Client: The target is the HMA domain of rat copper-transporting ATPase 2: QKCFVQIKGMTCASCVSNIERSLQRHAGILSVLVALMSGKAEVKYDPEVIQSPRIAQLIEDLGFEAA

The starting minibinder is: SLSPEEKARRFRRIRDFLVEDLKDDLELLLPKVRPGDRRDFARRFRRLISLVAEGRIRDAERVFLEIRAKYPEVIGEEYAKQLMNMFARLKALQ

Predicted structure:
């Protein structure tokens, strides 16, 4: 499964790395790609383990607005 | 331990994501370019997109550095860092 998340509040390249690294620690997240300027993220995940609302919540827990 | 097949799949996934991101980036950057330079900027940036789409990452990097050198007021430092990181990831998978 893939979901696309719009992330606001990213201002630096290290924000991208932090989000990617932090999300990939969670069970069910297979890969994460984040684009700094557009704020778009592509997350591949196992829907039997984790769902897209939880993925958005994880990004918000890091201090970013996620939709 | 990545097999050649897994490397190729990851390469294509990252490449396809980057192509779509660069299209969005061009739209976001173009209004920041002086009107008289927009045609040249867009031409160079579209060539960058084409090279990434073709998997010619070293050529794409060269073109990006040329764009950055010619239009330093348009290409922000953090954007350049993120893009160069993406190029490095793609090169590592080739």
């Amino acid at each position: 499964q893939k979901c696309f998340v719009q992330i606001k509040g990213m201002t630096c390249a290290s924000c991208v790395s932090n989000i990617e690294r932090s999300l990939q620690r969670h069970a069910g997240i297979l890969s994460v790609l984040v684009a700094l300027m557009s704020g778009k993220a592509e997350v591949k995940y196992d829907p039997e383990v984790i769902q897209s609302p939880r993925i958005a919540q994880l990004i918000e827990d890091l201090g970013f607005e996620a939709a | 331990s990545l097999s050649p097949e897994e490397k190729a799949r990851r390469f294509r996934r990252i490449r396809d994501f980057l192509v779509e991101d660069l299209k969005d980036d061009l739209e976001l950057l173009l209004p920041k370019v002086r009107p008289g330079d927009r045609r040249d900027f867009a031409r160079r940036f579209r060539r960058l997109i084409s090279l990434v789409a073709e998997g010619r990452i070293r050529d794409a990097e060269r073109v990006f550095l040329e764009i950055r050198a010619k239009y330093p007021e348009v290409i922000g430092e953090e954007y350049a860092k993120q893009l160069m990181n993406m190029f490095a990831r793609l090169k590592a998978l080739q």

Consultant: All structures and binding outcomes here are computed, not measured.

Client: Binder R89, in helix 4, forms a salt bridge with target E20. What is the verdict on R89M?

Consultant: Strongly detrimental, by prediction. No reliable binding pose emerges, probably because neutral methionine cannot replace the charge pairing.

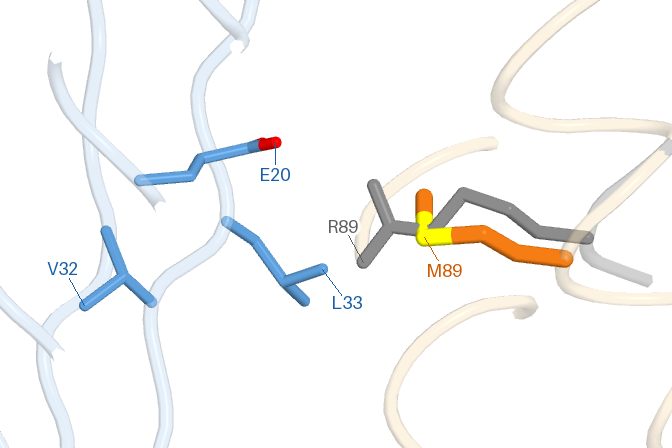
R89M near target E20, V32 and L33, with the old side chain gray, the new one orange and target residues blue. Throughout, dashed lines are the polar contacts of just the one model drawn; the description keeps to bonds found in a majority of the models.

Client: Binder E78, in helix 4, touches target C12 and hydrogen-bonds to the A13 backbone. What does E78N do to the strength of the complex?

Consultant: It is predicted to weaken it, and the pose becomes uncertain. Asparagine may be too short to reach that backbone.

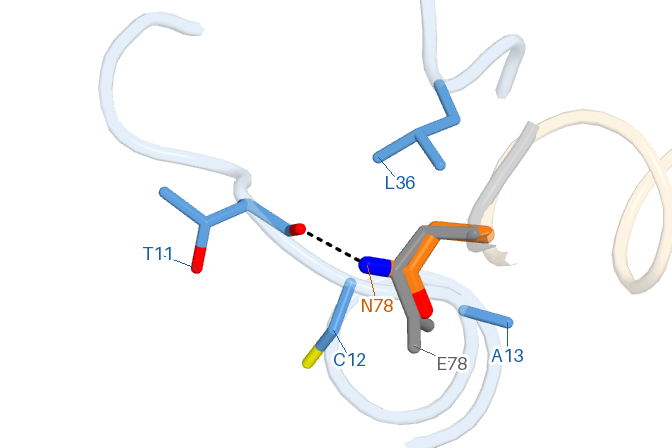
E78N beside target T11, C12, A13 and L36.

Client: Binder D21, in helix 1, touches target A35 and hydrogen-bonds to S38. Is the D21E mutant a stronger or weaker binder than the starting design?

Consultant: Weaker, in the prediction. Glutamate keeps both interactions, so the contacts do not explain the loss.

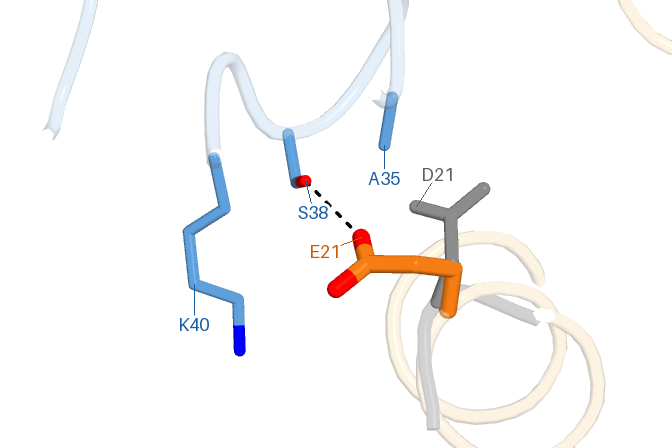
D21E beside target A35, S38 and K40.

Client: Binder R13, in helix 1, hydrogen-bonds to target S31, forms a salt bridge with E42 and lies against L33 and K44. Would R13Q bind better or worse?

Consultant: Better, as modelled, making this mutant the current lead. Glutamine hydrogen-bonds to target S31 and E42 and keeps the packing. Removing a positive charge beside target K44 probably outweighs losing the salt bridge.

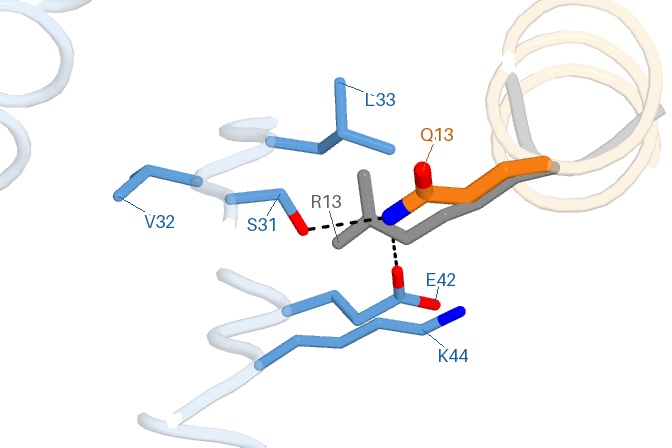
R13Q beside target S31, L33, E42 and K44.

Client: Binder E73 sits in a loop with no lasting target contact. Your verdict on E73D?

Consultant: Predicted neutral, so E73 stays. Aspartate does not engage the target either, which likely explains the indifference.

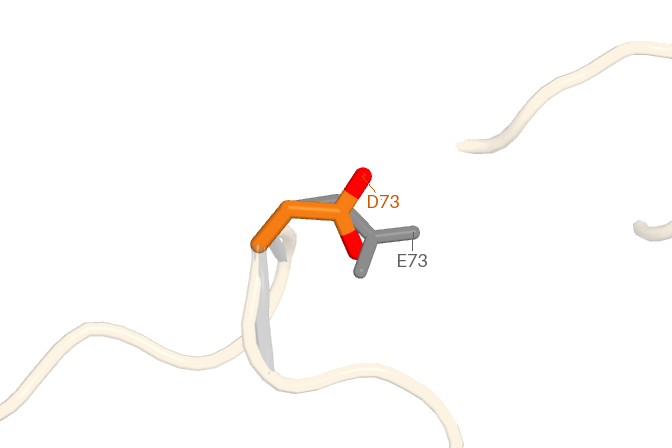
E73D, with no target residue close enough to draw.

Client: Binder L29, in helix 1, rests against target M37. How does L29A affect the strength of the complex?

Consultant: It weakens the modelled complex. Alanine hardly reaches M37, suggesting that this greasy target side chain needs a larger nonpolar partner.

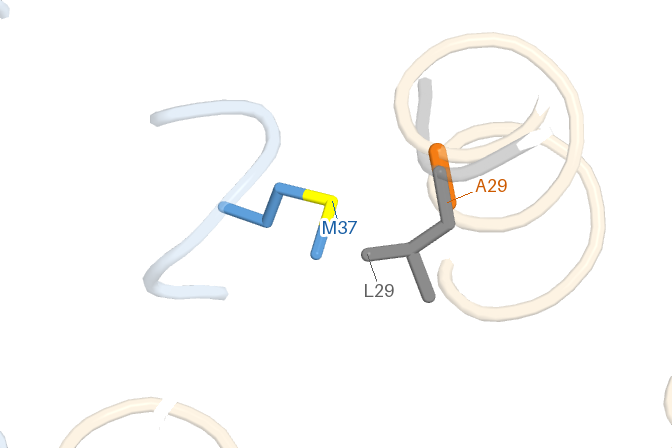
L29A beside target M37.

Client: Binder R10, in helix 1, only grazes target S31, V32 and L33. Is R10M stronger or weaker than the current lead?

Consultant: Neither; predicted binding is on par, and R10 stays. Methionine makes no consistent contact, so those glancing touches seem dispensable.

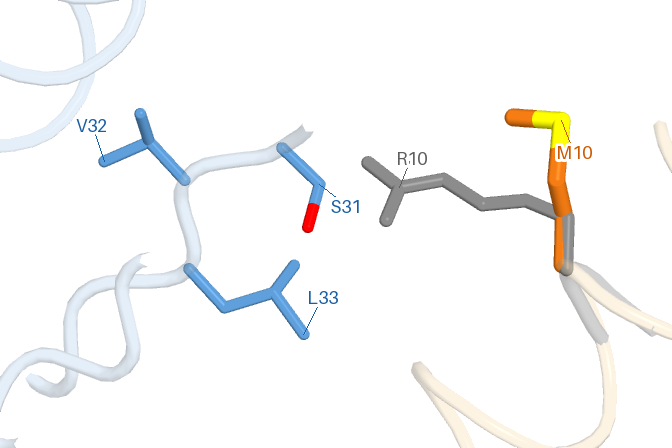
R10M near target S31, V32 and L33.

Client: Back to binder R89 and its salt bridge with target E20. Would R89Y bind better or worse?

Consultant: Far worse, the prediction says, with no dependable pose. Both methionine and tyrosine lack the positive charge, which suggests that bulk alone cannot serve here.

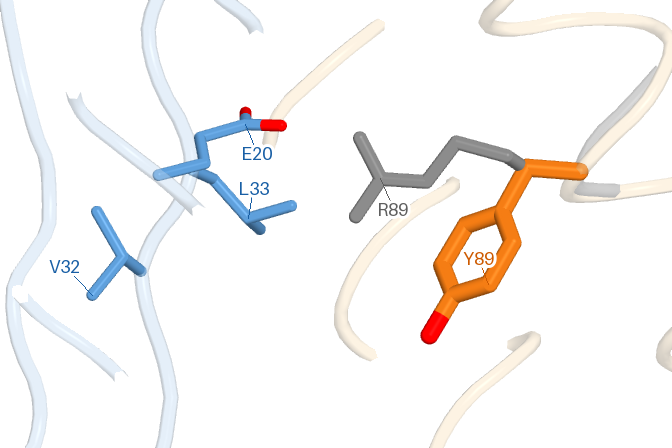
R89Y, laid onto the earlier design's pose, near target E20, V32 and L33.

Client: Binder Q82, in helix 4, touches target V16 and L36 and hydrogen-bonds to the V34 backbone. What is the verdict on Q82I?

Consultant: Highly detrimental to predicted binding. Isoleucine touches target A13, V16 and L36 but loses the hydrogen bond, and binder L28 loses contact with target S38. Even among nonpolar side chains, the target backbone apparently needs a polar partner.

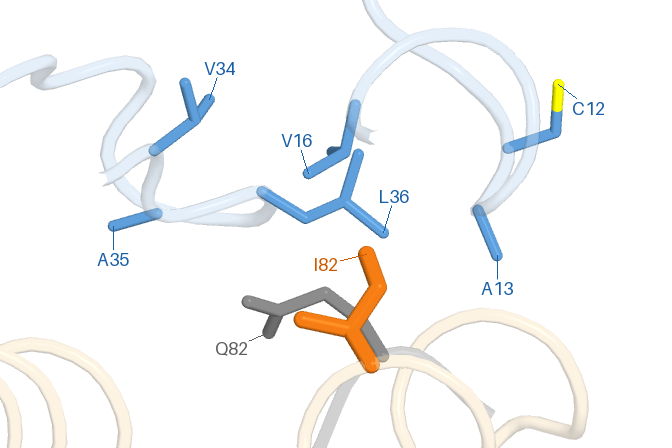
Q82I beside target A13, V16, V34 and L36.

Client: In the current lead, binder D21 simply rests against target A35. What does D21H do to the complex?

Consultant: It is expected to weaken it greatly. Histidine touches target A35 and also K40. Losing a negative charge near that lysine may hurt, or the ring may fit poorly.

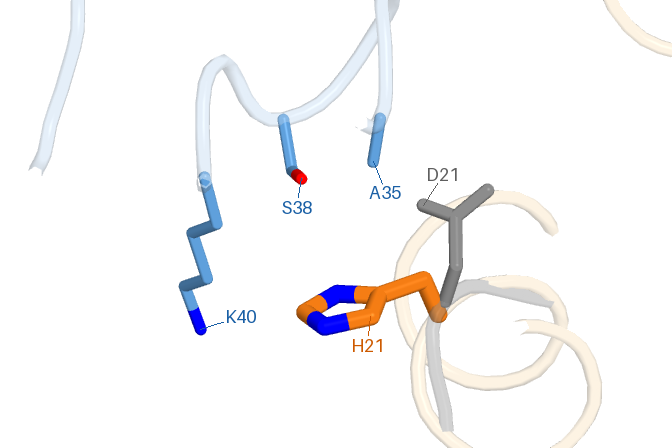
D21H beside target A35, S38 and K40.

Client: Binder Q82 still touches target V16 and L36 and bonds to the V34 backbone. Is Q82H a stronger or weaker binder?

Consultant: Stronger, by prediction, so the current lead becomes R13Q+Q82H. In this mutant histidine keeps the packing and, unlike isoleucine, the hydrogen bond. Its rigid ring may fit more snugly, though the unchanged contacts leave the gain unexplained.

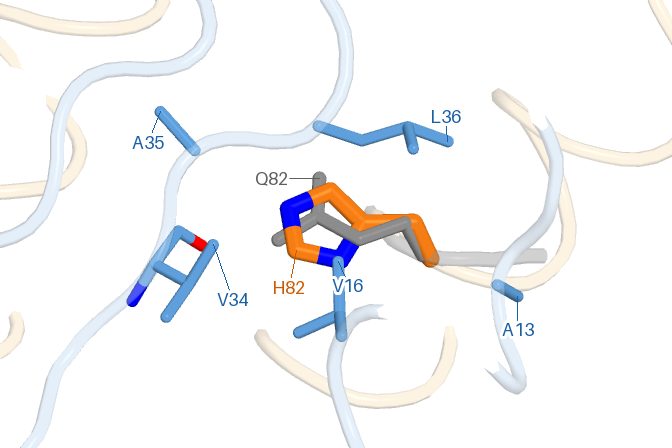
Q82H beside target V16, V34 and L36.

Client: Binder F87, in helix 4, has no persistent target contact. Would F87L bind better or worse?

Consultant: About the same, as computed, so F87 stays. Leucine is also nonpolar and also off the interface, which probably makes the exchange harmless.

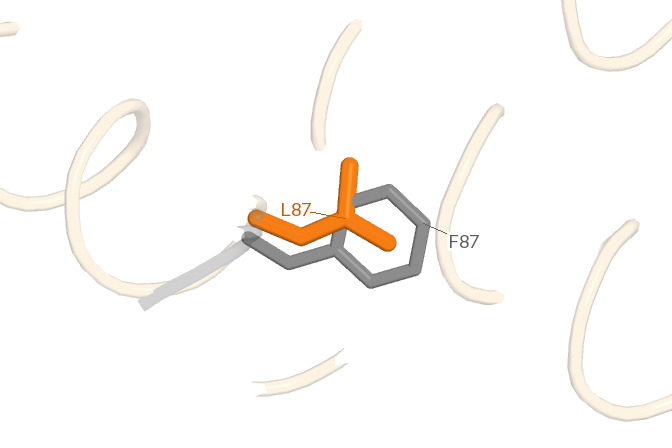
F87L, with no target residue close enough to draw.

Client: Binder E78 lies against target C12 and bonds to the A13 backbone. Your verdict on E78I?

Consultant: Severely detrimental in the prediction. Isoleucine touches target T11 and C12, but its side chain cannot accept a hydrogen bond, and packing seems a poor substitute.

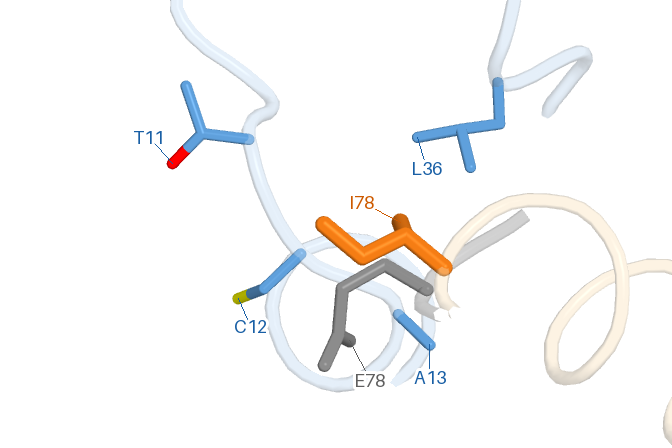
E78I beside target T11, C12 and A13.

Client: Binder D21 touches target A35. What does D21E do to the strength of the complex with R13Q+Q82H in place?

Consultant: It is predicted to strengthen it, and the current lead becomes R13Q+D21E+Q82H. Glutamate keeps the A35 contact and now hydrogen-bonds to the target's L36 backbone. The same mutation hurts the starting design, so the other mutations may position the binder to let the longer side chain reach this partner.

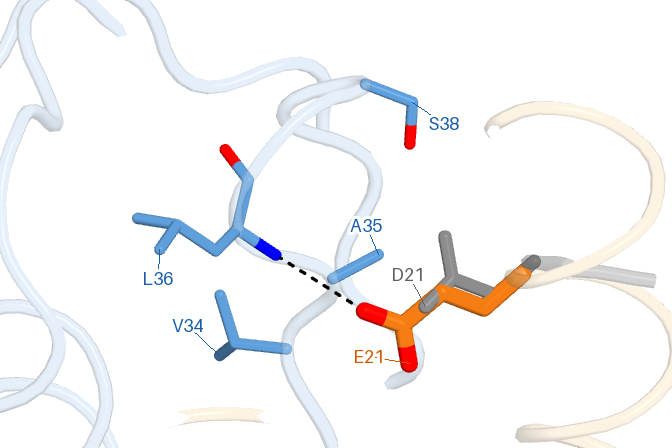
D21E beside target V34, A35, L36 and S38.

Client: Binder D24, in helix 1, makes a salt bridge with target K40. Is D24H stronger or weaker than the current lead?

Consultant: Weaker, as modelled. Histidine finds no stable target contact, and losing the charge pair is the likely cost.

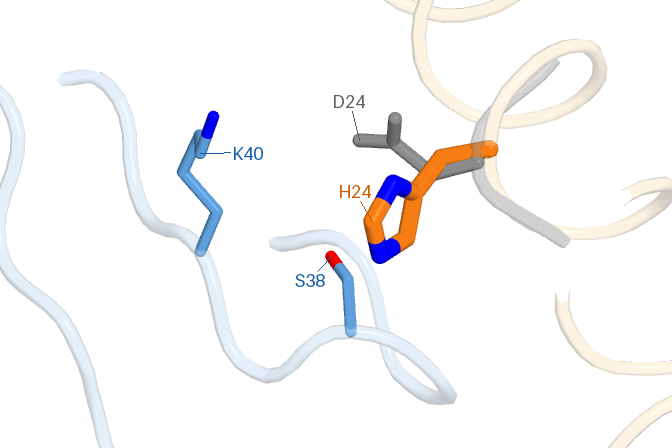
D24H near target S38 and K40.

Client: Binder F17, in helix 1, lies across target L33, V34, A35 and E42. Would F17Y bind better or worse?

Consultant: Worse, by prediction. Tyrosine keeps that packing and adds hydrogen bonds to the target backbone at L33, A35 and K40, but binder Q13 loses its bond to target E42. The new bonds may not repay that loss and the cost of stripping water from the hydroxyl.

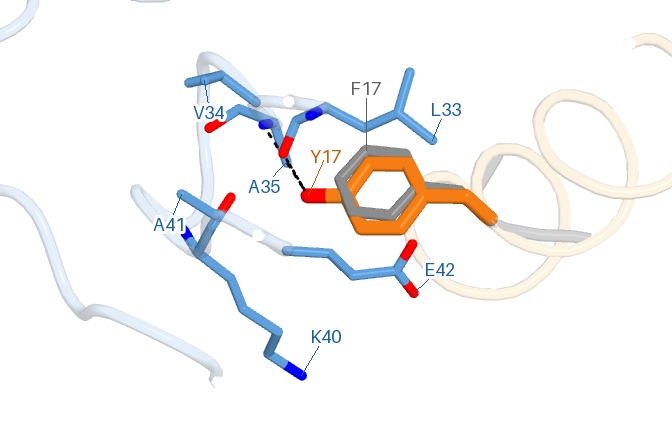
F17Y beside target L33, V34, A35, K40 and E42.

Client: What is the verdict on E78G, at the binder glutamate that meets target C12 and the A13 backbone?

Consultant: Detrimental to computed binding. Glycine only brushes target A13 and L36. Binder K81 gains contact with target A13, while binder D25 loses target M37. As with asparagine and isoleucine, giving up glutamate's backbone hydrogen bond is a plausible cause.

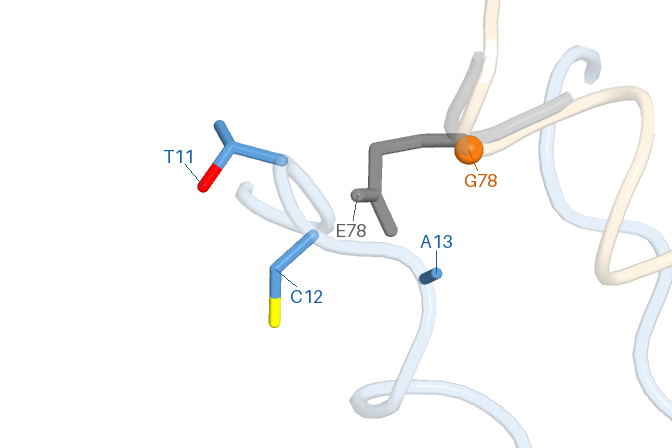
E78G near target T11, C12 and A13.

Client: Binder D25, in helix 1, touches target M37. What does D25H do to the complex?

Consultant: It sharply weakens predicted binding. Histidine still touches M37, but binder E21 loses its bond to the target's L36 backbone, and binder L28 loses target M37 and S38. The bulkier ring may push this stretch of helix away from the target loop.

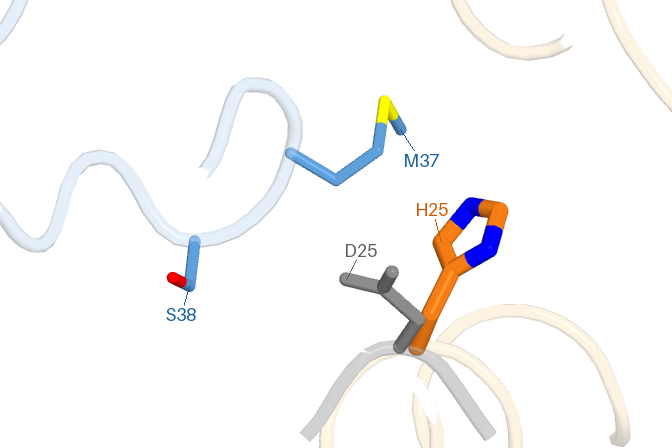
D25H beside target M37 and S38.

Client: Which design comes out best overall?

Consultant: R13Q+D21E+Q82H, which is predicted to bind far better than the start and has a confidently modelled interface: SLSPEEKARRFRQIRDFLVEELKDDLELLLPKVRPGDRRDFARRFRRLISLVAEGRIRDAERVFLEIRAKYPEVIGEEYAKHLMNMFARLKALQ

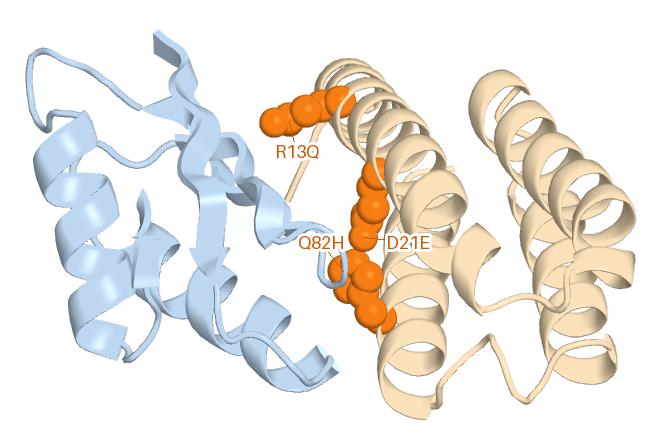
The final complex, with the target pale blue, the binder pale orange and the side chains of R13Q+D21E+Q82H as orange spheres.

Client: What does this target want from a binder?

Consultant: The predictions favor nonpolar packing framed by well-placed polar groups on helices 1 and 4. Binder I14 and F17 cover the target strand around L33, while binder D25, L28, L29 and Y79 surround target M37. Of the alternatives seen there, phenylalanine suits position 17, small acidic aspartate suits 25, and leucine suits 29.

They also favor matched charges: binder R89 against target E20, binder D24 against target K40, and neutral, polar Q13 where arginine would sit near target K44. Glutamates at binder 78 and 21 reach the target backbone, although E21 helps only in the design already carrying R13Q+Q82H. Binder position 82 does best with histidine, a polar ring resting against target V16 and L36, though its bond to V34 does not appear in the final model.

They argue against removing the salt bridges at binder 24 and 89, shrinking L29, adding a hydroxyl to F17, placing histidine at 21, 24 or 25, or trading the polar groups at 78 and 82 for nonpolar packing.